Editing a nanobody against a monooxygenase

The target is a monooxygenase from the FCB group, possibly a single domain of it.

Target sequence: MQAQLITYQLKDISQAEYLKQMVEPDAPIIAKVQGLISKTWLTDVAKNTFGGFYLWENKAAMDNFMHSDLVKAVVSRPYVTNVSSVDFEVNERASQITRGIPLMSSAANA

Starting nanobody, numbered sequentially rather than by an antibody scheme: QVQLQESGGGLVQAGGSLRLSCAASGSISSVKFLGWYRQAPGKQREFVAISIGTSTIYAGSVKGRFTISRDNAKNTVYLQMNSLEPEDTAVYYCNVWRGGTDYWGQGTQVTVSA

Modelled complex:
């Protein structure tokens, strides 16, 4: 299991246009990425810093996402700057104790 | 349009080092996604290292041994390859993504002997 923090800054775009042009269209696409466990979308308007915290089934799934056409398009958008990615192996046992990992698929217990 | 030309490949013994270069025909200073891929005989092309914004991502098999870098003044992308293994034998391709399109070099052969 791999954890990843992606951050970026915005320039020459309003919050409303950022949500409309990037967040709203990209969220349903990212939700279908193979091997993605979860993404928490992150916002700090005061620091002009945005991004997501990702959990991946494994490093290979994260790497496949990172060289995908979606990521290429996102990092190349003129209003997206200073893209940064850091990733970590997950201590799964400790993270389960603190409820940091989904215990089952979101479709369980319908 | 971007034209890419790789160089610096060759034959090297296991444990050795090589530095690959990729000369671009135009400025790469505004390019936010570029990298190196490789293809071994009978295998699909696989990613090796990519530069994304201010960060780099490496394939697990090369992490800690390979380093991607760029020199924007020279319009050149580099791959420093250390502690080479026979499994690193492949044709190495430079890649730049620009204007919604991937651009590829013709590749440079790297051969690692046991």
């Amino acid at each position: 299991m791999q954890a990843q923090l992606i951050t970026y800054q915005l320039k020459d775009i309003s919050q409303a246009e950022y949500l409309k042009q990037m967040v709203e269209p990209d969220a349903p696409i990212i939700a279908k990425v193979q091997g993605l466990i979860s993404k928490t979308w992150l916002t700090d308007v005061a620091k002009n810093t945005f991004g997501g915290f990702y959990l991946w089934e494994n490093k290979a799934a994260m790497d496949n996402f990172m060289h995908s056409d979606l990521v290429k398009a996102v990092v190349s958008r003129p209003y997206v700057t200073n893209v940064s990615s850091v990733d970590f192996e997950v201590n799964e046992r400790a993270s389960q104790i603190t409820r940091g990992i989904p215990l089952m698929s979101s479709a369980a217990n319908a | 349009q971007v034209q890419l030309q790789e160089s610096g490949g060759g034959l090297v013994q296991a444990g050795g080092s090589l530095r690959l270069s990729c000369a671009a025909s135009g400025s790469i200073s505004s390019v936010k996604f570029l990298g190196w891929y490789r293809q071994a005989p009978g295998k699909q092309r696989e990613f090796v290292a990519i530069s994304i914004g201010t960060s780099t991502i490496y394939a697990g098999s090369v992490k800690g041994r390979f380093t991607i870098s760029r020199d924007n003044a020279k319009n050149t992308v580099y791959l420093q390859m250390n502690s080479l293994e026979p499994e690193d034998t492949a044709v190495y391709y430079c890649n730049v993504w620009r204007g919604g399109t991937d651009y590829w070099g013709q590749g440079t052969q790297v051969t690692v002997s046991a």

The structures and binding effects described here may be plausible, but all are computed and none is measured.

Variant 1. F33L, in CDR1, leaves computed binding about the same. The binder's Phe33 lies against His67 and Lys72 on the helical part of the target. Leucine keeps Lys72 and trades His67 for Val75, with small gains and losses elsewhere in the interface. A smaller aliphatic side chain can apparently stand in for the ring, but offers no advantage, so the starting design remains the baseline.

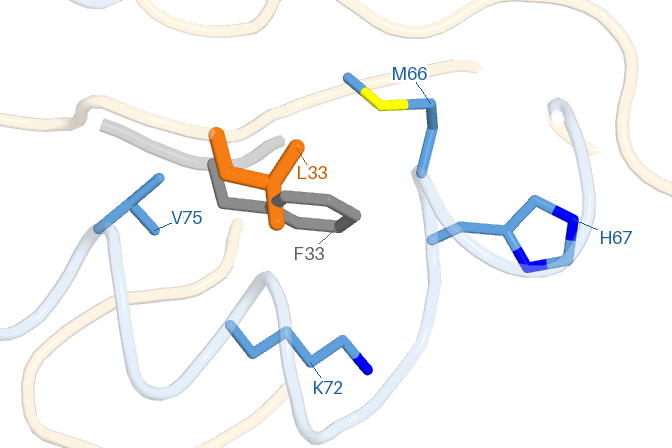
F33L beside target Met66, His67, Lys72 and Val75, with the old side chain in gray, the new one in orange and target residues in blue. Only one of the repeated predictions is pictured each time, with dashes for its possible hydrogen bonds; the text counts only contacts that most of the models share.

Variant 2. F33W together with S55D is expected to reduce affinity sharply. The complex is no longer modelled reliably, so there are no new contacts to read. Tryptophan asks for more room beside target His67 and Lys72. In CDR2, aspartate puts a charge where the binder's Ser55 touched target Ser84 and Ser85 and hydrogen-bonded to the Ser85 backbone. Either edit could be responsible, and neither is kept.

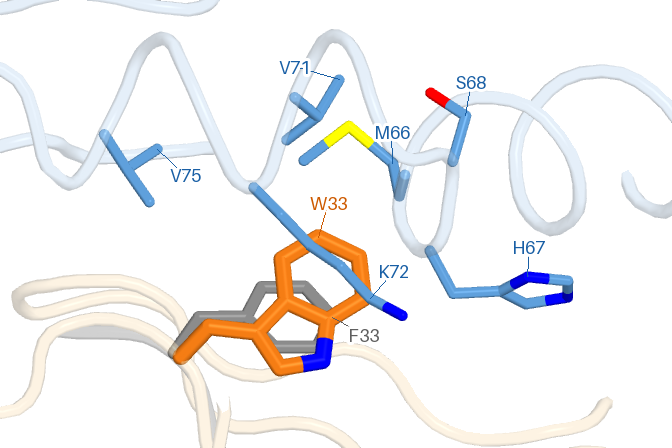
F33W laid onto the earlier design's pose, near target Met66, His67, Val71, Lys72 and Val75.

Variant 3. With K32R and F33Y, computed binding falls steeply. Both CDR1 edits look conservative, yet the nanobody's placement becomes uncertain. Its Lys32 had rested against target Val75, where a broad guanidinium group may fit less well, and tyrosine adds a hydroxyl to the ring beside target His67 and Lys72. The two effects cannot be separated, and the baseline stands.

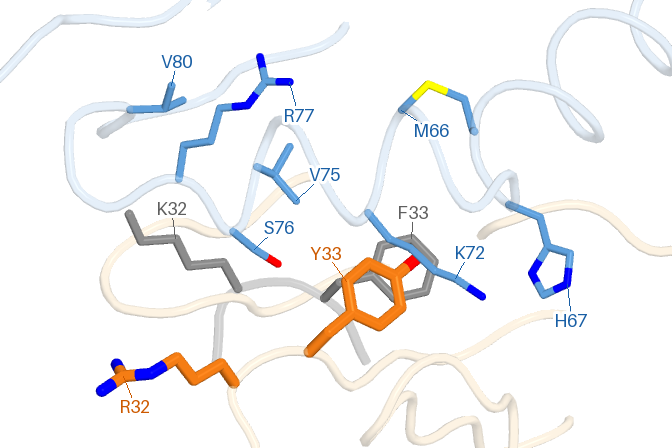
K32R and F33Y, with target Met66, His67, Lys72, Val75, Ser76 and Arg77.

Variant 4. Pairing S55K with D102E is expected to weaken affinity greatly. Again, no dependable binding geometry emerges. Lysine brings a long, charged side chain to the uncharged Ser84 and Ser85 of the target strand. In CDR3, the binder's Asp102 forms a salt bridge with target Lys72 while sitting close to the like-charged Asp69, a balance that a longer acid might disturb. Both edits are dropped.

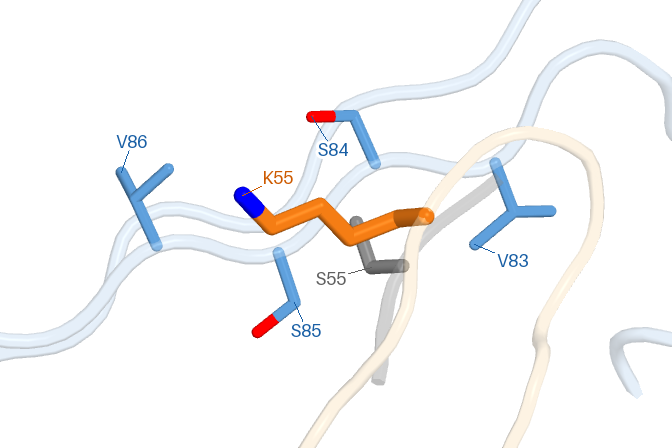
S55K next to target Val83, Ser84, Ser85 and Val86.

Variant 5. Computed binding goes down a long way with F33Y and S55T. This model is also too uncertain to interpret. Threonine retains the hydroxyl of the binder's Ser55 but adds a branch close to the backbone, which might be awkward against the target strand. Tyr33 has now appeared with different partners in two poor variants, which raises suspicion without proving it the cause. The baseline is unchanged.

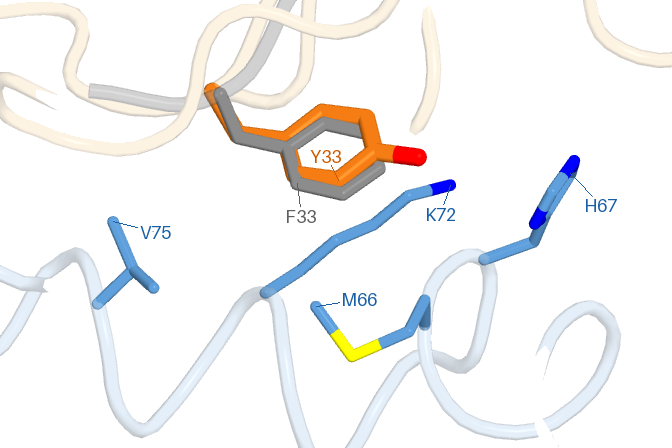
F33Y among target Met66, His67, Lys72 and Val75.

Variant 6. I57Y, in CDR2, is expected to enhance affinity. The binder's Ile57 touches only target Met66. Tyrosine keeps that contact, extends along the helix to Met62 and Asp63, and hydrogen-bonds to Asp63. The match makes chemical sense: methionines are good partners for an aromatic ring, and a carboxylate is a good acceptor for its hydroxyl. Other binder residues adjust, with Ile52 shifting from target Met66 to Val83 and Lys32 gaining a hydrogen bond to the backbone of target Arg77. As the only edit, Tyr57 earns the credit, and this variant becomes the baseline.

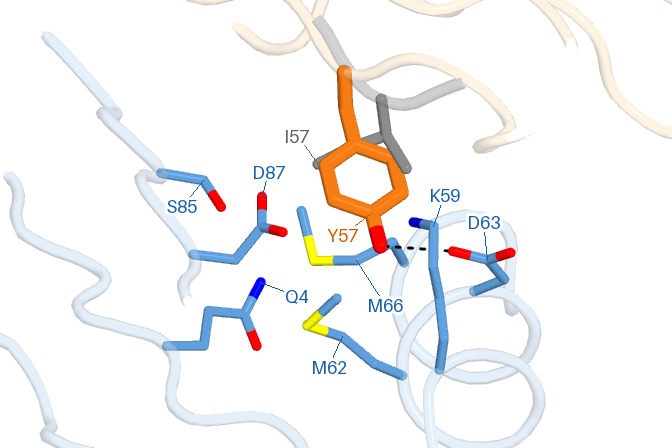
I57Y with target Lys59, Met62, Asp63 and Met66.

Variant 7. Combining F33Y and Y58F brings computed binding down. The binder's Tyr33 keeps target Lys72 and Val75 and forms a hydrogen bond to the Met66 backbone, but loses the contact that phenylalanine made with His67. In CDR2, Tyr58 only grazed target Lys59, and Phe58 has no persistent partner. Losing His67 may matter, although leucine lost it without penalty, so the cost of burying a hydroxyl is another candidate. Neither edit is carried forward.

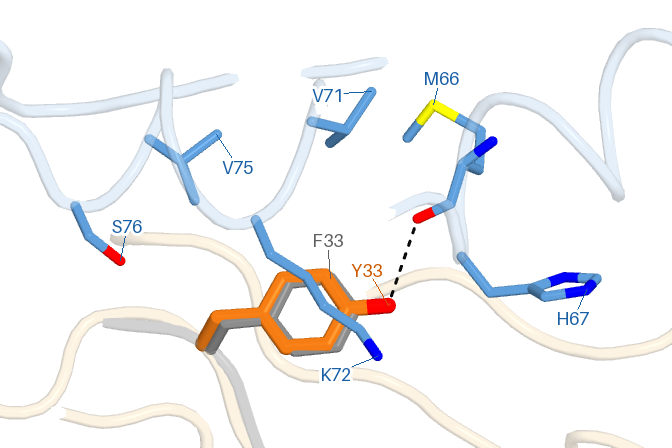
F33Y with target Met66, His67, Val71, Lys72 and Val75.

Variant 8. A large drop in computed binding follows S55H and Y57R. The new contacts look attractive at first sight. The binder's His55 touches target Ser84 and Ser85 and keeps the backbone hydrogen bond to Ser85. Arg57 forms salt bridges with target Asp63 and Asp87, hydrogen-bonds to Ser85 and still meets Met66, but it gives up Met62. Exposed salt bridges often barely repay the cost of shedding water, and these may not make up for the lost ring, though His55 could share the blame. The baseline keeps Ser55 and Tyr57.

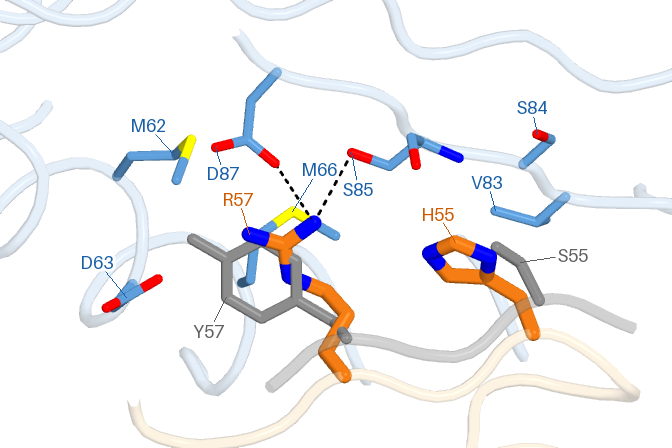
S55H and Y57R, with target Met62, Asp63, Met66, Ser84, Ser85 and Asp87.

Variant 9. Computed binding goes up with I50L and S55F, both in CDR2. At binder position 50, leucine touches target His67 where isoleucine touched Met66. Phe55 gives up the hydrogen bond to the target's Ser85 backbone and lies across both Ser84 and Ser85. Small side chains leave a strand's surface accessible, which may suit a flat hydrophobic ring. This variant alone cannot apportion the gain, and both edits enter the baseline.

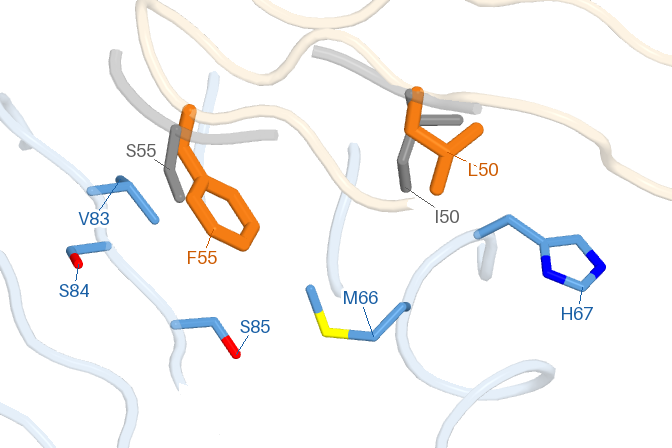
I50L and S55F, with target Met66, His67, Val83, Ser84 and Ser85.

Variant 10. The reversion L50I makes no appreciable difference to computed binding. Isoleucine returns from target His67 to Met66, while in the binder's framework Tyr37 picks up His67 and Phe47 loses target Asp63. Since either aliphatic residue serves at position 50, the previous gain most likely comes from Phe55. The baseline retains Leu50.

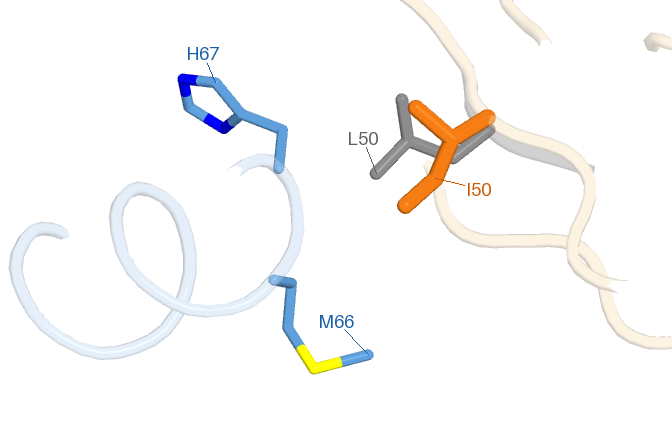
L50I beside target Met66 and His67.

Variant 11. K32R with Y57A is expected to reduce affinity severely. The model no longer settles on a trustworthy arrangement. In the baseline, the binder's Lys32 lies against target Val75 and Ser76 and hydrogen-bonds to the backbone of Arg77 and Val80, which arginine may not reproduce. Alanine removes the ring and hydroxyl that engaged target Met62, Asp63 and Met66. That loss seems a likely cause given variant 6, but Arg32 also appeared in variant 3. Both edits are discarded.

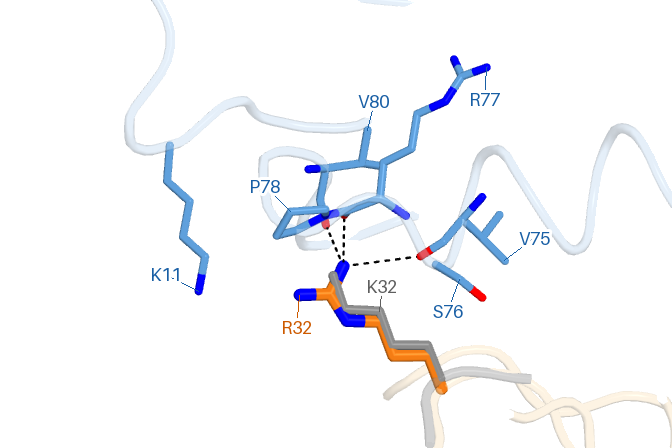
K32R near target Val75, Ser76, Arg77 and Val80.

Variant 12. F33Y and I52F together lower computed binding. The binder's Tyr33 behaves as before, bonding to the backbone of target Met66 and letting go of His67. Phe52, in CDR2, keeps target Val75 but exchanges Val83 for Met66. Every variant carrying Tyr33 has fallen below its baseline, which suggests that the hydroxyl is unwelcome, though it never appears alone and the larger residue at 52 may contribute. The baseline stays.

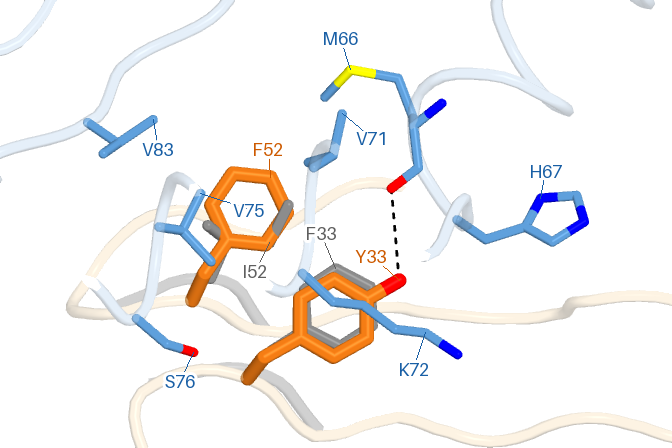
F33Y and I52F, with target Met66, His67, Lys72, Val75 and Val83.

Variant 13. With F55T and D102E, affinity is expected to be much reduced. The binder's Thr55 touches target Val83 and Ser84 but no longer covers Ser85. Glu102 preserves both the salt bridge to target Lys72 and the proximity to Asp69. Elsewhere, binder Ile52 loses target Val83 and binder Trp97 loses target Asp69. Removing the ring at 55 is the simplest explanation, but the longer acid could also be disturbing CDR3. Neither edit is retained.

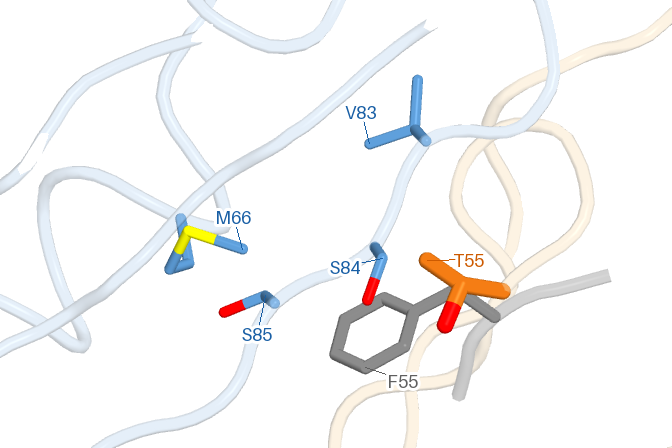
F55T with target Met66, Val83, Ser84 and Ser85.

Variant 14. Computed binding drops heavily for F33W plus W97H. The binder's Trp33 keeps target His67 and Lys72 but swaps Val75 for Val71, and framework Phe47 loses target Asp63. In CDR3, Trp97 had spanned target Asp69 and Lys72, whereas the smaller, more polar histidine reaches only Lys72. Crowding at 33, reduced coverage at 97 or both could account for the result. The baseline is kept.

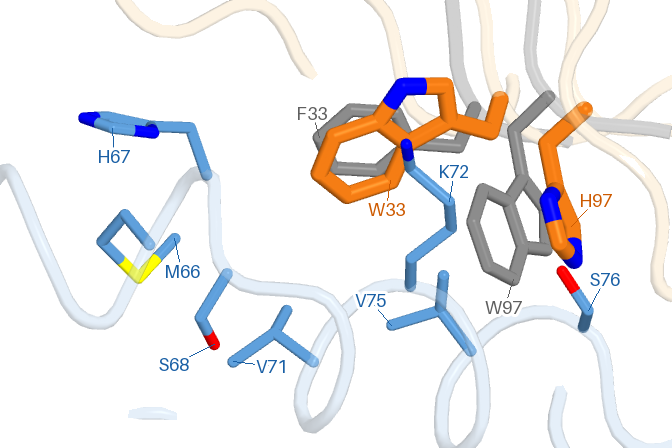
F33W and W97H, with target His67, Val71, Lys72, Val75 and Ser76.

Variant 15. T54G in CDR2 and R98L in CDR3 are together expected to enhance affinity. Neither position makes a lasting contact with the target in the baseline or the variant, so direct contacts do not explain the gain. The binder's Ile52 moves from target Val83 back to Met66, and Lys32 loses its hydrogen bonds to the target backbone. Glycine may let CDR2 turn more easily next to Phe55, and leucine removes a positive charge, but these are conjectures. Both edits join the baseline.

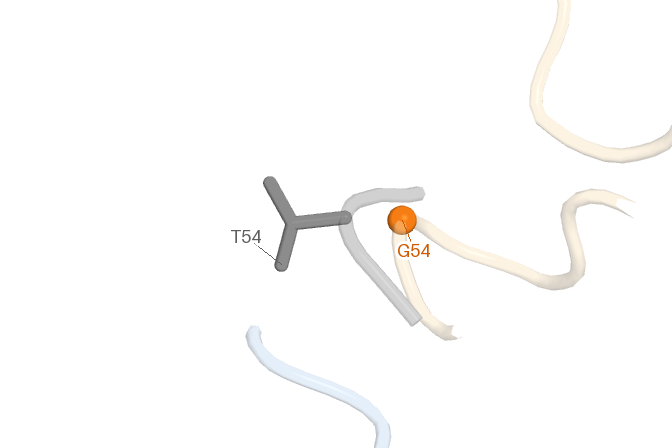
T54G, with no target residue close enough to be drawn.

Variant 16. F55Q combined with W97Y sends computed binding far down. The binder's Gln55 only brushes target Val83, Ser84 and Ser85, where phenylalanine lay against the serines. Tyr97 keeps target Lys72 but loses Asp69, just as histidine did. Both edits give up a broad hydrophobic surface, which probably explains the fall, although their shares are unknown. Neither is adopted.

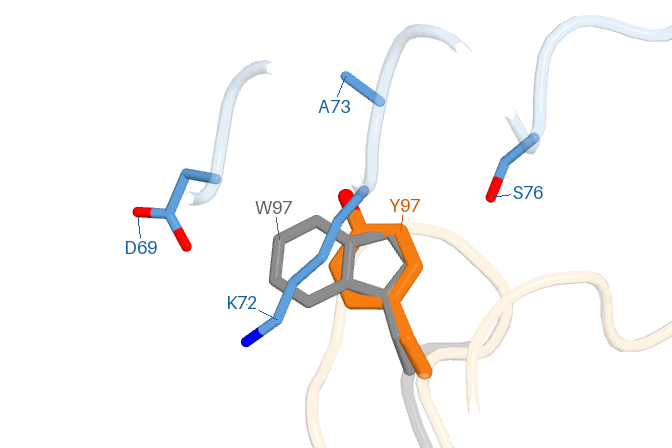
W97Y beside target Asp69, Lys72, Ala73 and Ser76.

The best design is variant 15, which carries I50L, T54G, S55F, I57Y and R98L. Its interface is modelled with confidence, and its predicted binding is far better than that of the starting nanobody.

Final sequence: QVQLQESGGGLVQAGGSLRLSCAASGSISSVKFLGWYRQAPGKQREFVALSIGGFTYYAGSVKGRFTISRDNAKNTVYLQMNSLEPEDTAVYYCNVWLGGTDYWGQGTQVTVSA

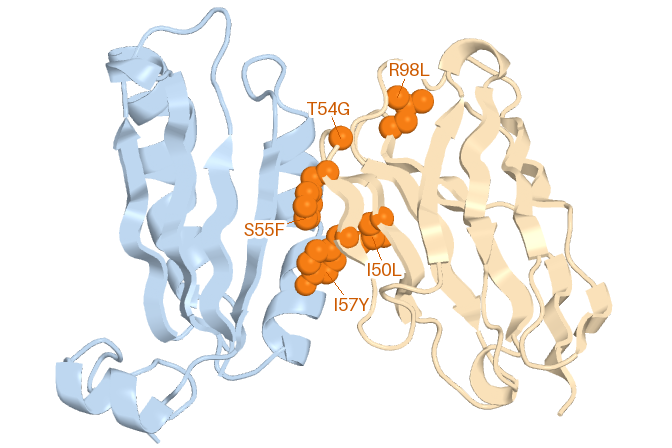
The final complex, with the target in pale blue, the binder in pale orange and the side chains that differ from the start as orange spheres.

Against this target, the predictions favor aromatic and aliphatic coverage of the helical surface and the neighboring strand. The clearest preference is for tyrosine at binder position 57, with its ring against target Met62 and Met66 and its hydroxyl within reach of Asp63. Next comes phenylalanine at 55, lying across target Ser84 and Ser85. Position 33, among target His67, Lys72 and Val75, suits a nonpolar residue of moderate size, phenylalanine or leucine. Position 50 takes leucine or isoleucine, flanked in the best design by Ile52 against target Met66 and Val75 and by framework Phe47 against target Asp63 and His67.

The predictions also support keeping the binder's Trp97 over target Asp69 and Lys72, Asp102 paired with target Lys72, and Lys32 against target Val75 and Ser76. Gly54 and Leu98 are favored as a pair, for reasons that remain unclear. The changes to avoid, all seen only in combination with other edits, are tyrosine or tryptophan at 33, charged or polar replacements at 55, loss of the ring at 57, smaller rings at 97, and arginine at 32 or glutamate at 102. In these models, extra hydrogen bonds and salt bridges are no dependable substitute for a well-fitted ring.